# An antibody Fv against an S100-type calcium-binding protein

Target sequence: MQDCQELTDVERAIEIVINNFHCYAVKGHKECLTPNELKDLVGQRLPHLAKGVEPLDEKIECLGDNEEAKLQFGEYWDIMGDAAKGCRMPKGKK

Starting antibody: VH: QITLKESGPTLVKPTQTLTLTCTVSGFSLSRASVNWIRQPPGKALEWLGVIFLFGKTAYNAAFMSRLTITKDNSKNQVVLTMNNMDPVDTATYYCARNEPKGKPRTFKYWGQGTLVTVSS VL: DIQMTQSPSSLSASVGDRVTITCKASQDIGDDLAWYQQKPGKAPKLLIYDASNRATGVPDRFSGSGYGTDFTFTISSLQPEDIATYFCQQTEERPLTFGQGTKLEIK

Here is the predicted structure of the unmutated complex.
């Protein structure tokens, strides 16, 4: 039995963010991303937002290529938050 | 094994545009930034700019008006374009990247460099 | 831009000597400093990062120290293969800037 439940727009947006994590969390543990999986996710799913956030680029690059490293959902969420700061940049001056 | 190699012309006339290609191996350009750095003969290294993992660039303001860095991830190539070359731009040009998991902005891996001479 | 000033500009020493080179930043850069070795016709080789950490594969005779604006690079016992130019680089902010270098020669 399934209750009919309507998600708000914000809740649907969060669900999309969660689903993208799980689409890329393939190697090893399903609940974690490797650094390379995170790099791929950001590059493929956030190409416009990531391009405008220089501190994010360096933060992600510093994770290296270690496939044994594991990034929890919370670390992924922090990256999404950093990318979202780029969306708030107005087109005008500084 | 991470390698970088610069290629392009070694002689350019004043006012011409320089185009150099850095071909990389052992890593993906979607996962590491690449920097361009030059060294005039007998002088200090000068950082020119960087292209980041996702395509954003940052340039040294001294060269910004005439410098463009682009890349093609599928070809493993980073391209430097510098307009309006002058004899003072004669230098050895390098592409470089940091060590994996290392500090950004320090350069563990360098190409062999290519000397570009700008003269009539 | 952060200016990096090295001294001396050249140095001559004997095999086995202790060699010291200094680098001064025009503003506080914490420990955001690297040291490189460069032989003629070759790309630079990273020796030290974060002022005091040896890069992988760098012999123990190379060391660095300092914090803020004043930094020191030391070769504890000079070897014949250490003939090169040595220079510092600040990693605190862009544009990244380099010292002019110290040319080291063996007597």
């Amino acid at each position: 039995m399934q209750d009919c439940q309507e998600l708000t727009d914000v809740e649907r947006a969060i669900e999309i963010v969660i689903n993208n994590f799980h689409c890329y969390a393939v190697k090893g543990h399903k609940e974690c991303l490797t650094p390379n999986e995170l790099k791929d996710l950001v590059g493929q799913r956030l190409p416009h937002l990531a391009k405008g956030v220089e501190p994010l680029d360096e933060k992600i690059e510093c994770l290296g290529d270690n496939e044994e490293a594991k990034l929890q959902f919370g670390e992924y969420w922090d990256i999404m938050g950093d990318a979202a700061k780029g969306c708030r940049m107005p087109k005008g001056k500084k | 094994q991470i390698t970088l190699k610069e290629s392009g012309p070694t002689l350019v006339k004043p006012t011409q545009t320089l185009t150099l290609t850095c071909t990389v191996s052992g890593f993906s350009l979607s996962r590491a930034s690449v920097n361009w750095i030059r060294q005039p003969p007998g002088k200090a290294l000068e950082w020119l700019g960087v292209i980041f993992l996702f395509g954003k660039t940052a340039y040294n303001a001294a060269f910004m008006s005439r410098l463009t860095i682009t890349k093609d991830n599928s070809k493993n190539q980073v391209v430097l374009t510098m307009n309006n070359m002058d004899p003072v731009d004669t230098a050895t040009y390098y592409c470089a990247r940091n060590e994996p998991k290392g500090k950004p902005r320090t350069f563990k891996y360098w190409g062999q460099g290519t000397l570009v001479t700008v003269s009539s | 831009d952060i200016q990096m000033t090295q001294s001396p500009s050249s140095l001559s020493a004997s095999v086995g000597d202790r060699v010291t080179i200094t680098c001064k930043a025009s503003q506080d850069i914490g420990d955001d400093l690297a040291w490189y070795q460069q032989k003629p016709g070759k790309a630079p080789k990273l020796l030290i990062y974060d002022a005091s950490n040896r890069a992988t594969g760098v012999p123990d005779r190379f060391s660095g120290s300092g914090y803020g604006t004043d930094f020191t690079f030391t070769i504890s016992s000079l070897q014949p293969e250490d003939i090169a130019t040595y220079f510092c680089q600040q990693t605190e902010e862009r544009p990244l800037t380099f010292g002019q270098g110290t040319k080291l020669e063996i007597k």

The target is a saurian protein containing an S100/CaBP-9k-type calcium-binding subdomain. Every structure and outcome here is a model's prediction, and none comes from experiment. Antibody residues are marked HC for the heavy chain or LC for the light chain, and numbering runs sequentially along each chain shown.

The site is largely helical. In the starting model, HC Arg31 meets a polar patch of target Asn36, Lys39 and Asp40. HC Phe54 rests on a mostly nonpolar surface of target Val42, Gly43, Ala50 and Ile60. An acidic stretch of target Glu54, Asp57, Glu58 and Glu61 faces all three heavy-chain binding loops (CDRs) and the third light-chain loop.

## The nonpolar surface and its charged borders

What's the verdict on HC Phe54 to Trp together with LC Arg94 to Lys? Unfavourable, with weaker predicted binding than the start. HC Phe54 originally covers the nonpolar surface, while LC Arg94 forms salt bridges with target Glu54 and Glu58. The variant cannot be placed reliably on the target. Tryptophan may be too bulky, but this pairing cannot show which substitution is responsible.

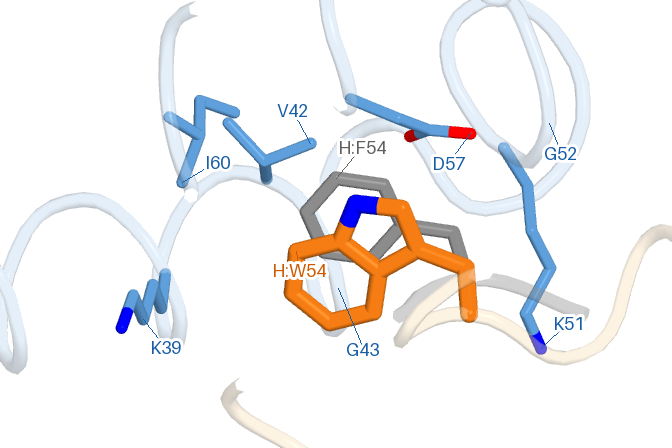
HC Phe54 to Trp near target Val42, Gly43 and Ile60, with the old side chain gray, the new one orange and target residues blue. In every panel, a dashed line is a polar contact in that particular model; the text counts only contacts that most of the models share.

Does HC Arg31 to Asn, combined with HC Arg105 to His, affect binding? It seems to: predicted binding weakens. In the start, these arginines pair with target Asp40 and Glu58, respectively. Giving up positive charge opposite both acids is a plausible cost, although the variant's placement is too uncertain to confirm it.

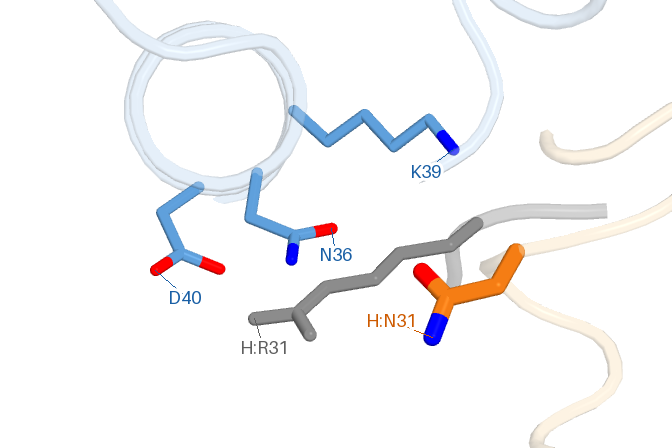
HC Arg31 to Asn beside target Asn36, Lys39 and Asp40.

Is HC Arg31 to Asn alone an improvement over the best design so far? No, it is a predicted step backward. The arginine, in CDR-H1, lies against target Asn36 and Lys39, makes a backbone hydrogen bond with that lysine and pairs with target Asp40. No dependable pose emerges with asparagine, which may be too short to span this patch.

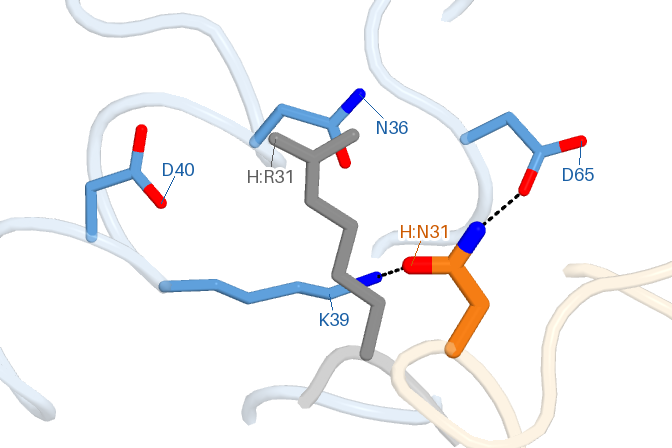
HC Arg31 to Asn with target Asn36, Lys39, Asp40 and Asp65.

Does HC Phe54 to Val leave affinity intact? No, computed affinity drops. The ring reaches from CDR-H2 across target Val42, Gly43, Ala50 and Ile60, whereas the valine variant has no convincing bound arrangement. Valine is also nonpolar, so the inference is that size and shape matter here as well as hydrophobicity.

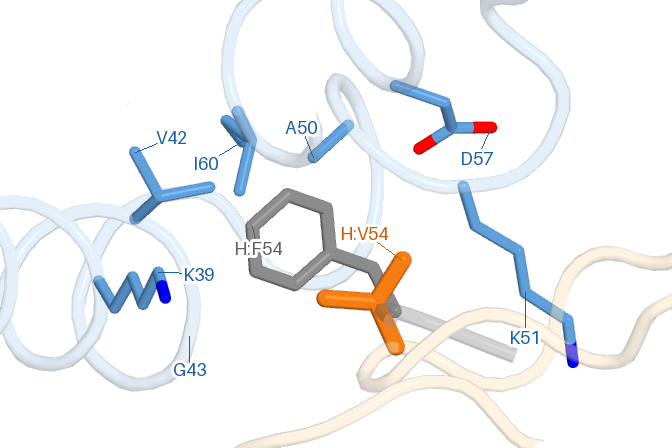
HC Phe54 to Val among target Val42, Gly43, Ala50 and Ile60.

## Around target Lys39, Asp40 and Glu61

What is the expected affinity change for HC Arg31 to Lys with HC Asn98 to Ser? None to speak of. Lysine, also long and positive, reproduces the arginine's contacts, including the salt bridge to target Asp40. At HC position 98, in CDR-H3, asparagine and serine both only graze target Glu61. Neither substitution is kept.

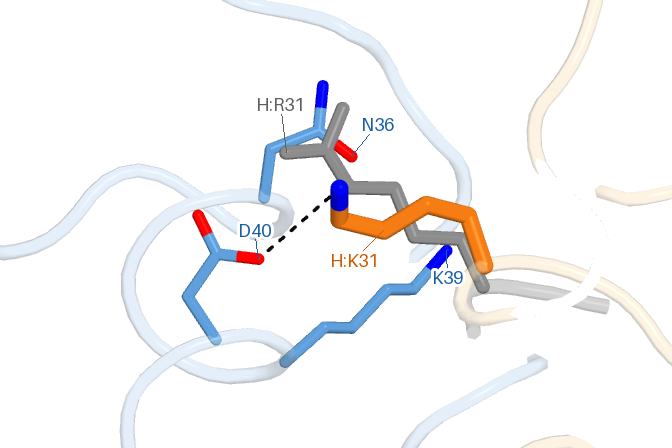
HC Arg31 to Lys beside target Asn36, Lys39 and Asp40.

Does HC Leu53 to Asp compromise binding relative to the best design so far? Yes, the model predicts that it does. This CDR-H2 leucine rests against target Lys39 and Glu61, whose side chains offer nonpolar stems beneath their charged tips. The variant's pose is uncertain, but aspartate probably sacrifices that packing and brings negative charge close to the glutamate.

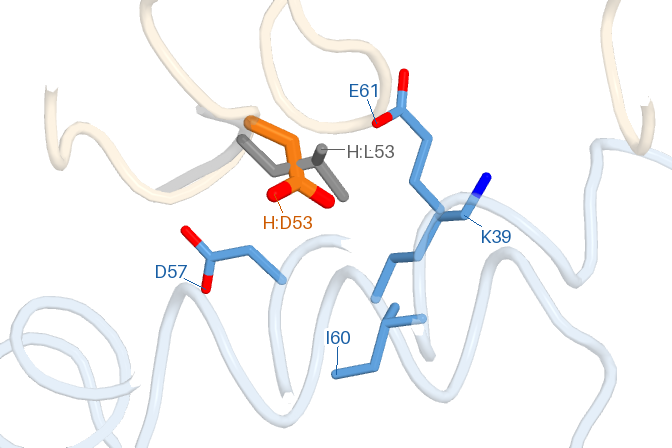
HC Leu53 to Asp, overlaid on the earlier design's pose, with target Lys39, Asp57, Ile60 and Glu61.

What's the verdict on HC Ser33 to His? Unfavourable, with weaker modelled binding. This CDR-H1 serine holds target Glu61 through backbone and side-chain hydrogen bonding. With histidine, the model cannot settle on a trustworthy complex. A ring may simply not fit where the small hydroxyl does.

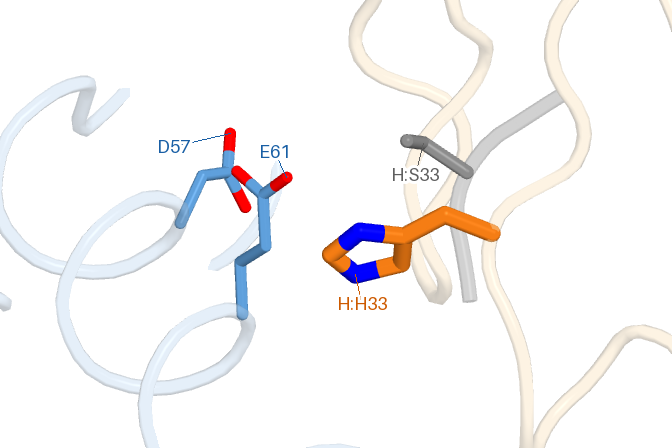
HC Ser33 to His near target Asp57 and Glu61.

Does HC Arg31 to His affect how the antibody binds? It seems to: predicted binding improves, and this variant replaces the start as the best design so far. Histidine keeps the packing against target Asn36 and Lys39 and the backbone hydrogen bond. At target Asp40, the salt bridge gives way to packing and a hydrogen bond. Elsewhere, HC Arg97 gains a salt bridge to target Asp65, in a loop. The compact ring may fit the patch more closely, and the new charge pair may also contribute.

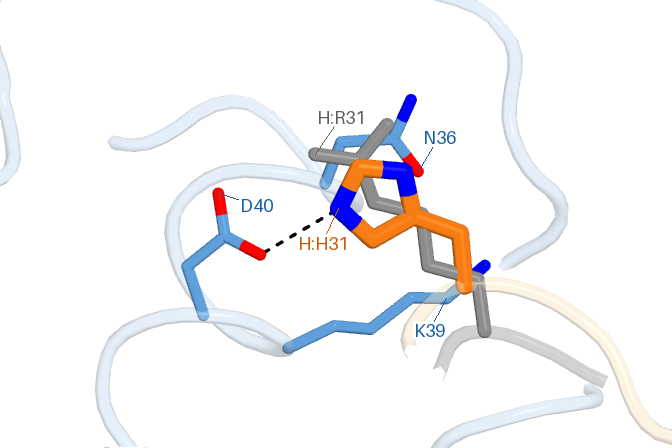
HC Arg31 to His beside target Asn36, Lys39 and Asp40.

Is HC Phe54 to Tyr with HC Asn98 to Ile an improvement over the best design so far? Yes, a predicted improvement, and both are carried forward. Tyrosine keeps a ring on target Val42, Gly43 and Ala50 and adds a hydrogen bond to the backbone of target Lys39, though it lacks the phenylalanine's packing against target Lys39, Asp57 and Ile60. Isoleucine settles against target Glu61, which asparagine hardly reaches. Either the hydroxyl or the added nonpolar contact could account for the gain, and the variant does not separate them.

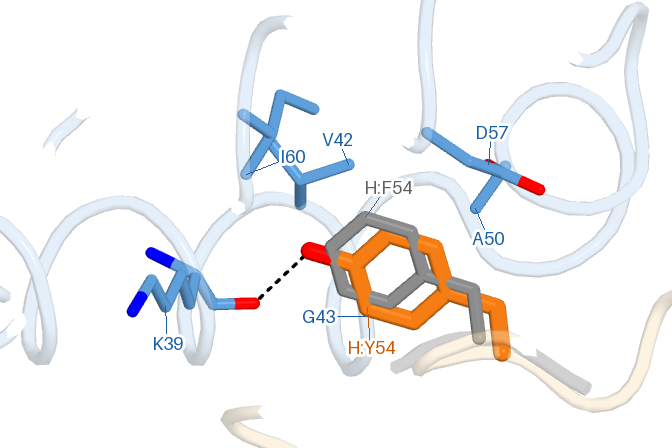
HC Phe54 to Tyr among target Lys39, Val42, Gly43, Ala50, Asp57 and Ile60.

## Between target Glu58 and the polar patch

Does HC Arg105 to Lys leave affinity intact? Yes, predicted affinity holds. The CDR-H3 arginine forms a salt bridge with target Glu58, while lysine only brushes it. That particular bridge appears dispensable, at least while a positive charge remains nearby. The arginine stays.

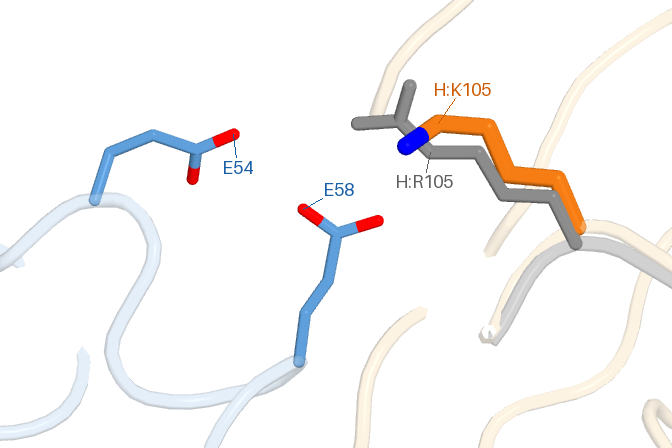
HC Arg105 to Lys near target Glu54 and Glu58.

What is the expected affinity change for HC His31 to Asn? A large decrease. Histidine's packing and its hydrogen bonds with target Lys39 and Asp40 disappear, leaving only glancing contact with target Asn36, Lys39, Glu61 and Asp65. HC Leu53 also loses its hold on target Lys39. New contacts from HC Lys56 to target Lys51 and from HC Lys101 to target Asn66 do not compensate. Asparagine can donate hydrogen bonds, so its repeated poor showing here suggests a problem of reach or shape.

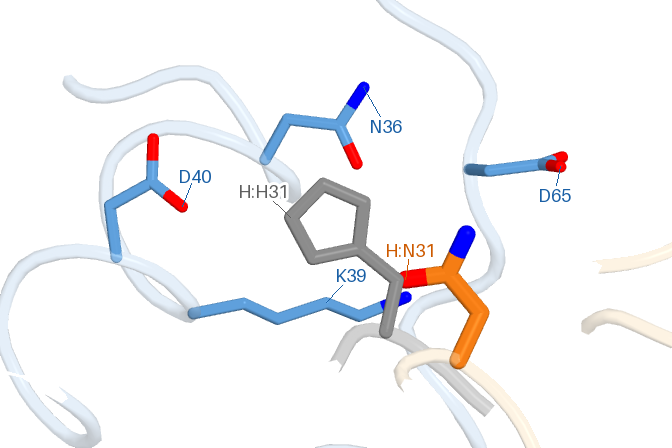
HC His31 to Asn with target Asn36, Lys39, Asp40 and Asp65.

Does HC Leu53 to Asn compromise binding relative to the best design so far? Yes, severely, according to the prediction. Leucine lies against target Lys39 and Glu61, and the asparagine variant yields no reliable pose. Because neutral asparagine fares poorly as well as aspartate, charge repulsion cannot be the whole explanation. Loss of nonpolar packing would fit both results.

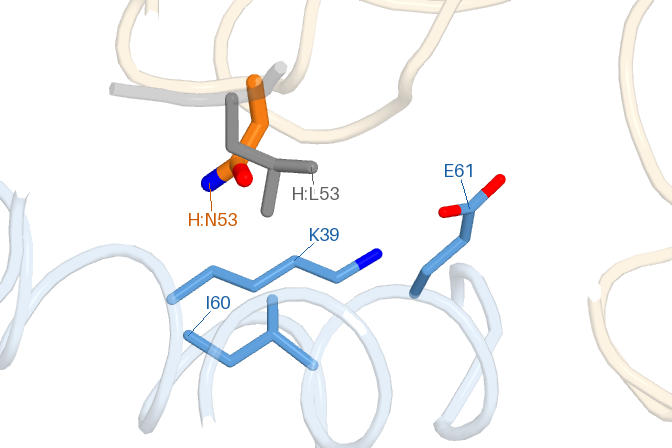
HC Leu53 to Asn near target Lys39, Ile60 and Glu61.

## The acidic stretch and the edges of the site

What's the verdict on LC Arg94 to Lys alone? Neutral: predicted binding is essentially unchanged, and the arginine stays. From CDR-L3, either side chain forms salt bridges with target Glu54 and Glu58. This points toward HC Trp54 as the liability in the earlier pairing, although the surrounding design now differs.

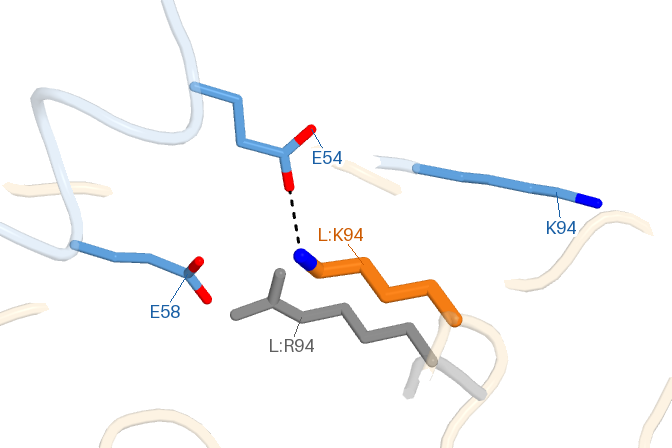
LC Arg94 to Lys beside target Glu54 and Glu58.

Does HC Phe52 to Leu affect binding? It doesn't appear to in the model. Both side chains reach from CDR-H2 to lie against target Glu54 and Asp57, suggesting that nonpolar bulk is enough here without an aromatic ring. The phenylalanine is retained.

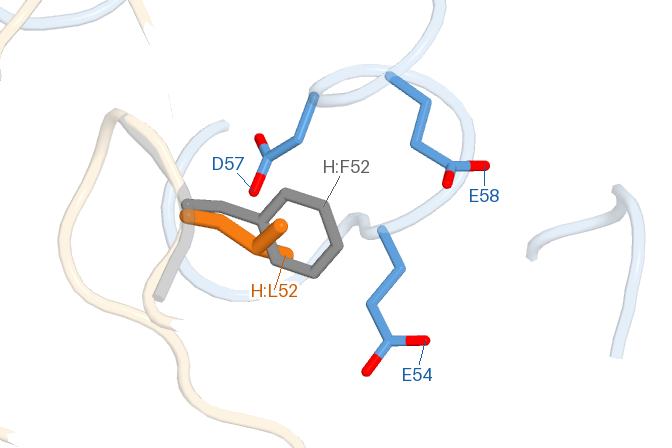
HC Phe52 to Leu near target Glu54, Asp57 and Glu58.

Is HC Ser30 to Glu an improvement over the best design so far? No, its predicted binding is on par, and it is not adopted. This CDR-H1 serine skims target Lys39 and Asp40, and glutamate skims only the lysine. No salt bridge forms, so placing an opposite charge nearby does not guarantee a useful contact.

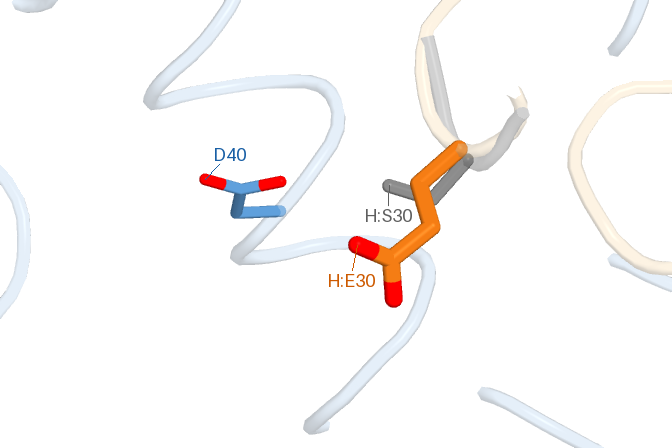
HC Ser30 to Glu near target Asp40.

Does HC Lys56 to Arg leave affinity unchanged? No, predicted affinity increases, and the substitution is kept. The CDR-H2 lysine makes only marginal contact with target Lys51, Gly52 and Asp57. Arginine rests on target Pro55, in a loop, and forms salt bridges with target Asp57 and Glu58. HC Tyr54 also gains packing against target Asp57. Since the charge is the same, the likely advantage is arginine's broad guanidinium group, which can engage neighbouring acids together.

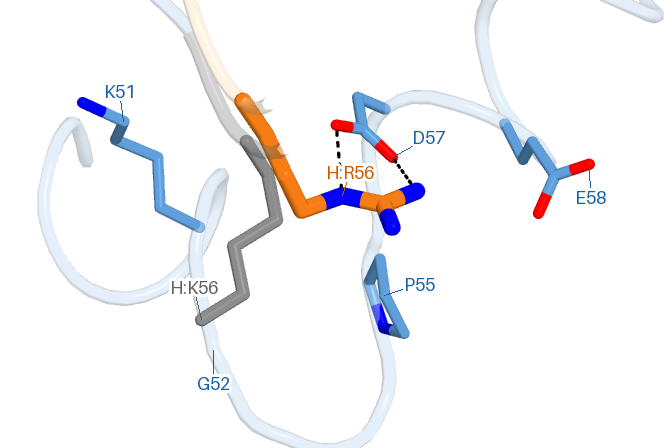
HC Lys56 to Arg with target Lys51, Gly52, Pro55, Asp57 and Glu58.

## The whole interface

The best design overall: VH: QITLKESGPTLVKPTQTLTLTCTVSGFSLSHASVNWIRQPPGKALEWLGVIFLYGRTAYNAAFMSRLTITKDNSKNQVVLTMNNMDPVDTATYYCARIEPKGKPRTFKYWGQGTLVTVSS VL: DIQMTQSPSSLSASVGDRVTITCKASQDIGDDLAWYQQKPGKAPKLLIYDASNRATGVPDRFSGSGYGTDFTFTISSLQPEDIATYFCQQTEERPLTFGQGTKLEIK

It carries HC Arg31 to His, HC Phe54 to Tyr, HC Lys56 to Arg and HC Asn98 to Ile, with the light chain unchanged. Its predicted binding is far better than that of the start, and confidence in the modelled interface is moderate.

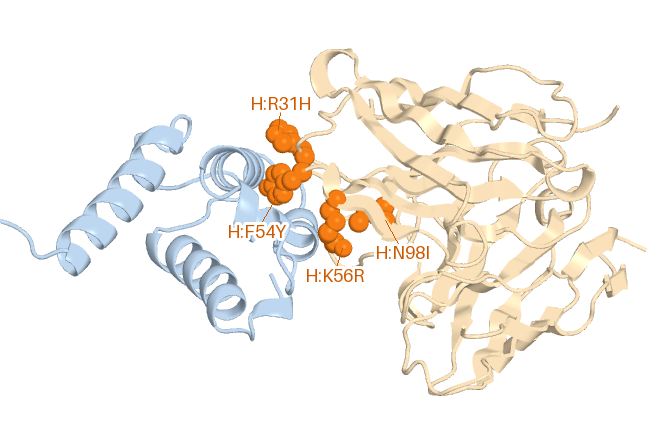
The final complex, with the target pale blue, the antibody pale orange and side chains that differ from the start as orange spheres.

At the polar patch, the predictions favor histidine at HC position 31, packed against target Asn36 and Lys39 and hydrogen-bonded to target Asp40, with arginine or lysine as lesser options. They favor nonpolar leucine at HC position 53 and a phenylalanine-sized ring at HC position 54. Tyrosine there does best in combination with HC Ile98, which joins the small HC Ser33 at target Glu61.

Along the acidic surface, they favor positive side chains, especially HC Arg56 against target Asp57 and Glu58. HC Arg105 and LC Arg94 also pair with target Glu58, though each tolerates lysine, and HC Arg97 reaches target Asp65. HC position 52 accepts leucine, and HC position 30 accepts glutamate.

The predictions argue against asparagine at HC position 31, histidine at HC position 33, and aspartate or asparagine at HC position 53. At HC position 54, they disfavor valine and probably tryptophan.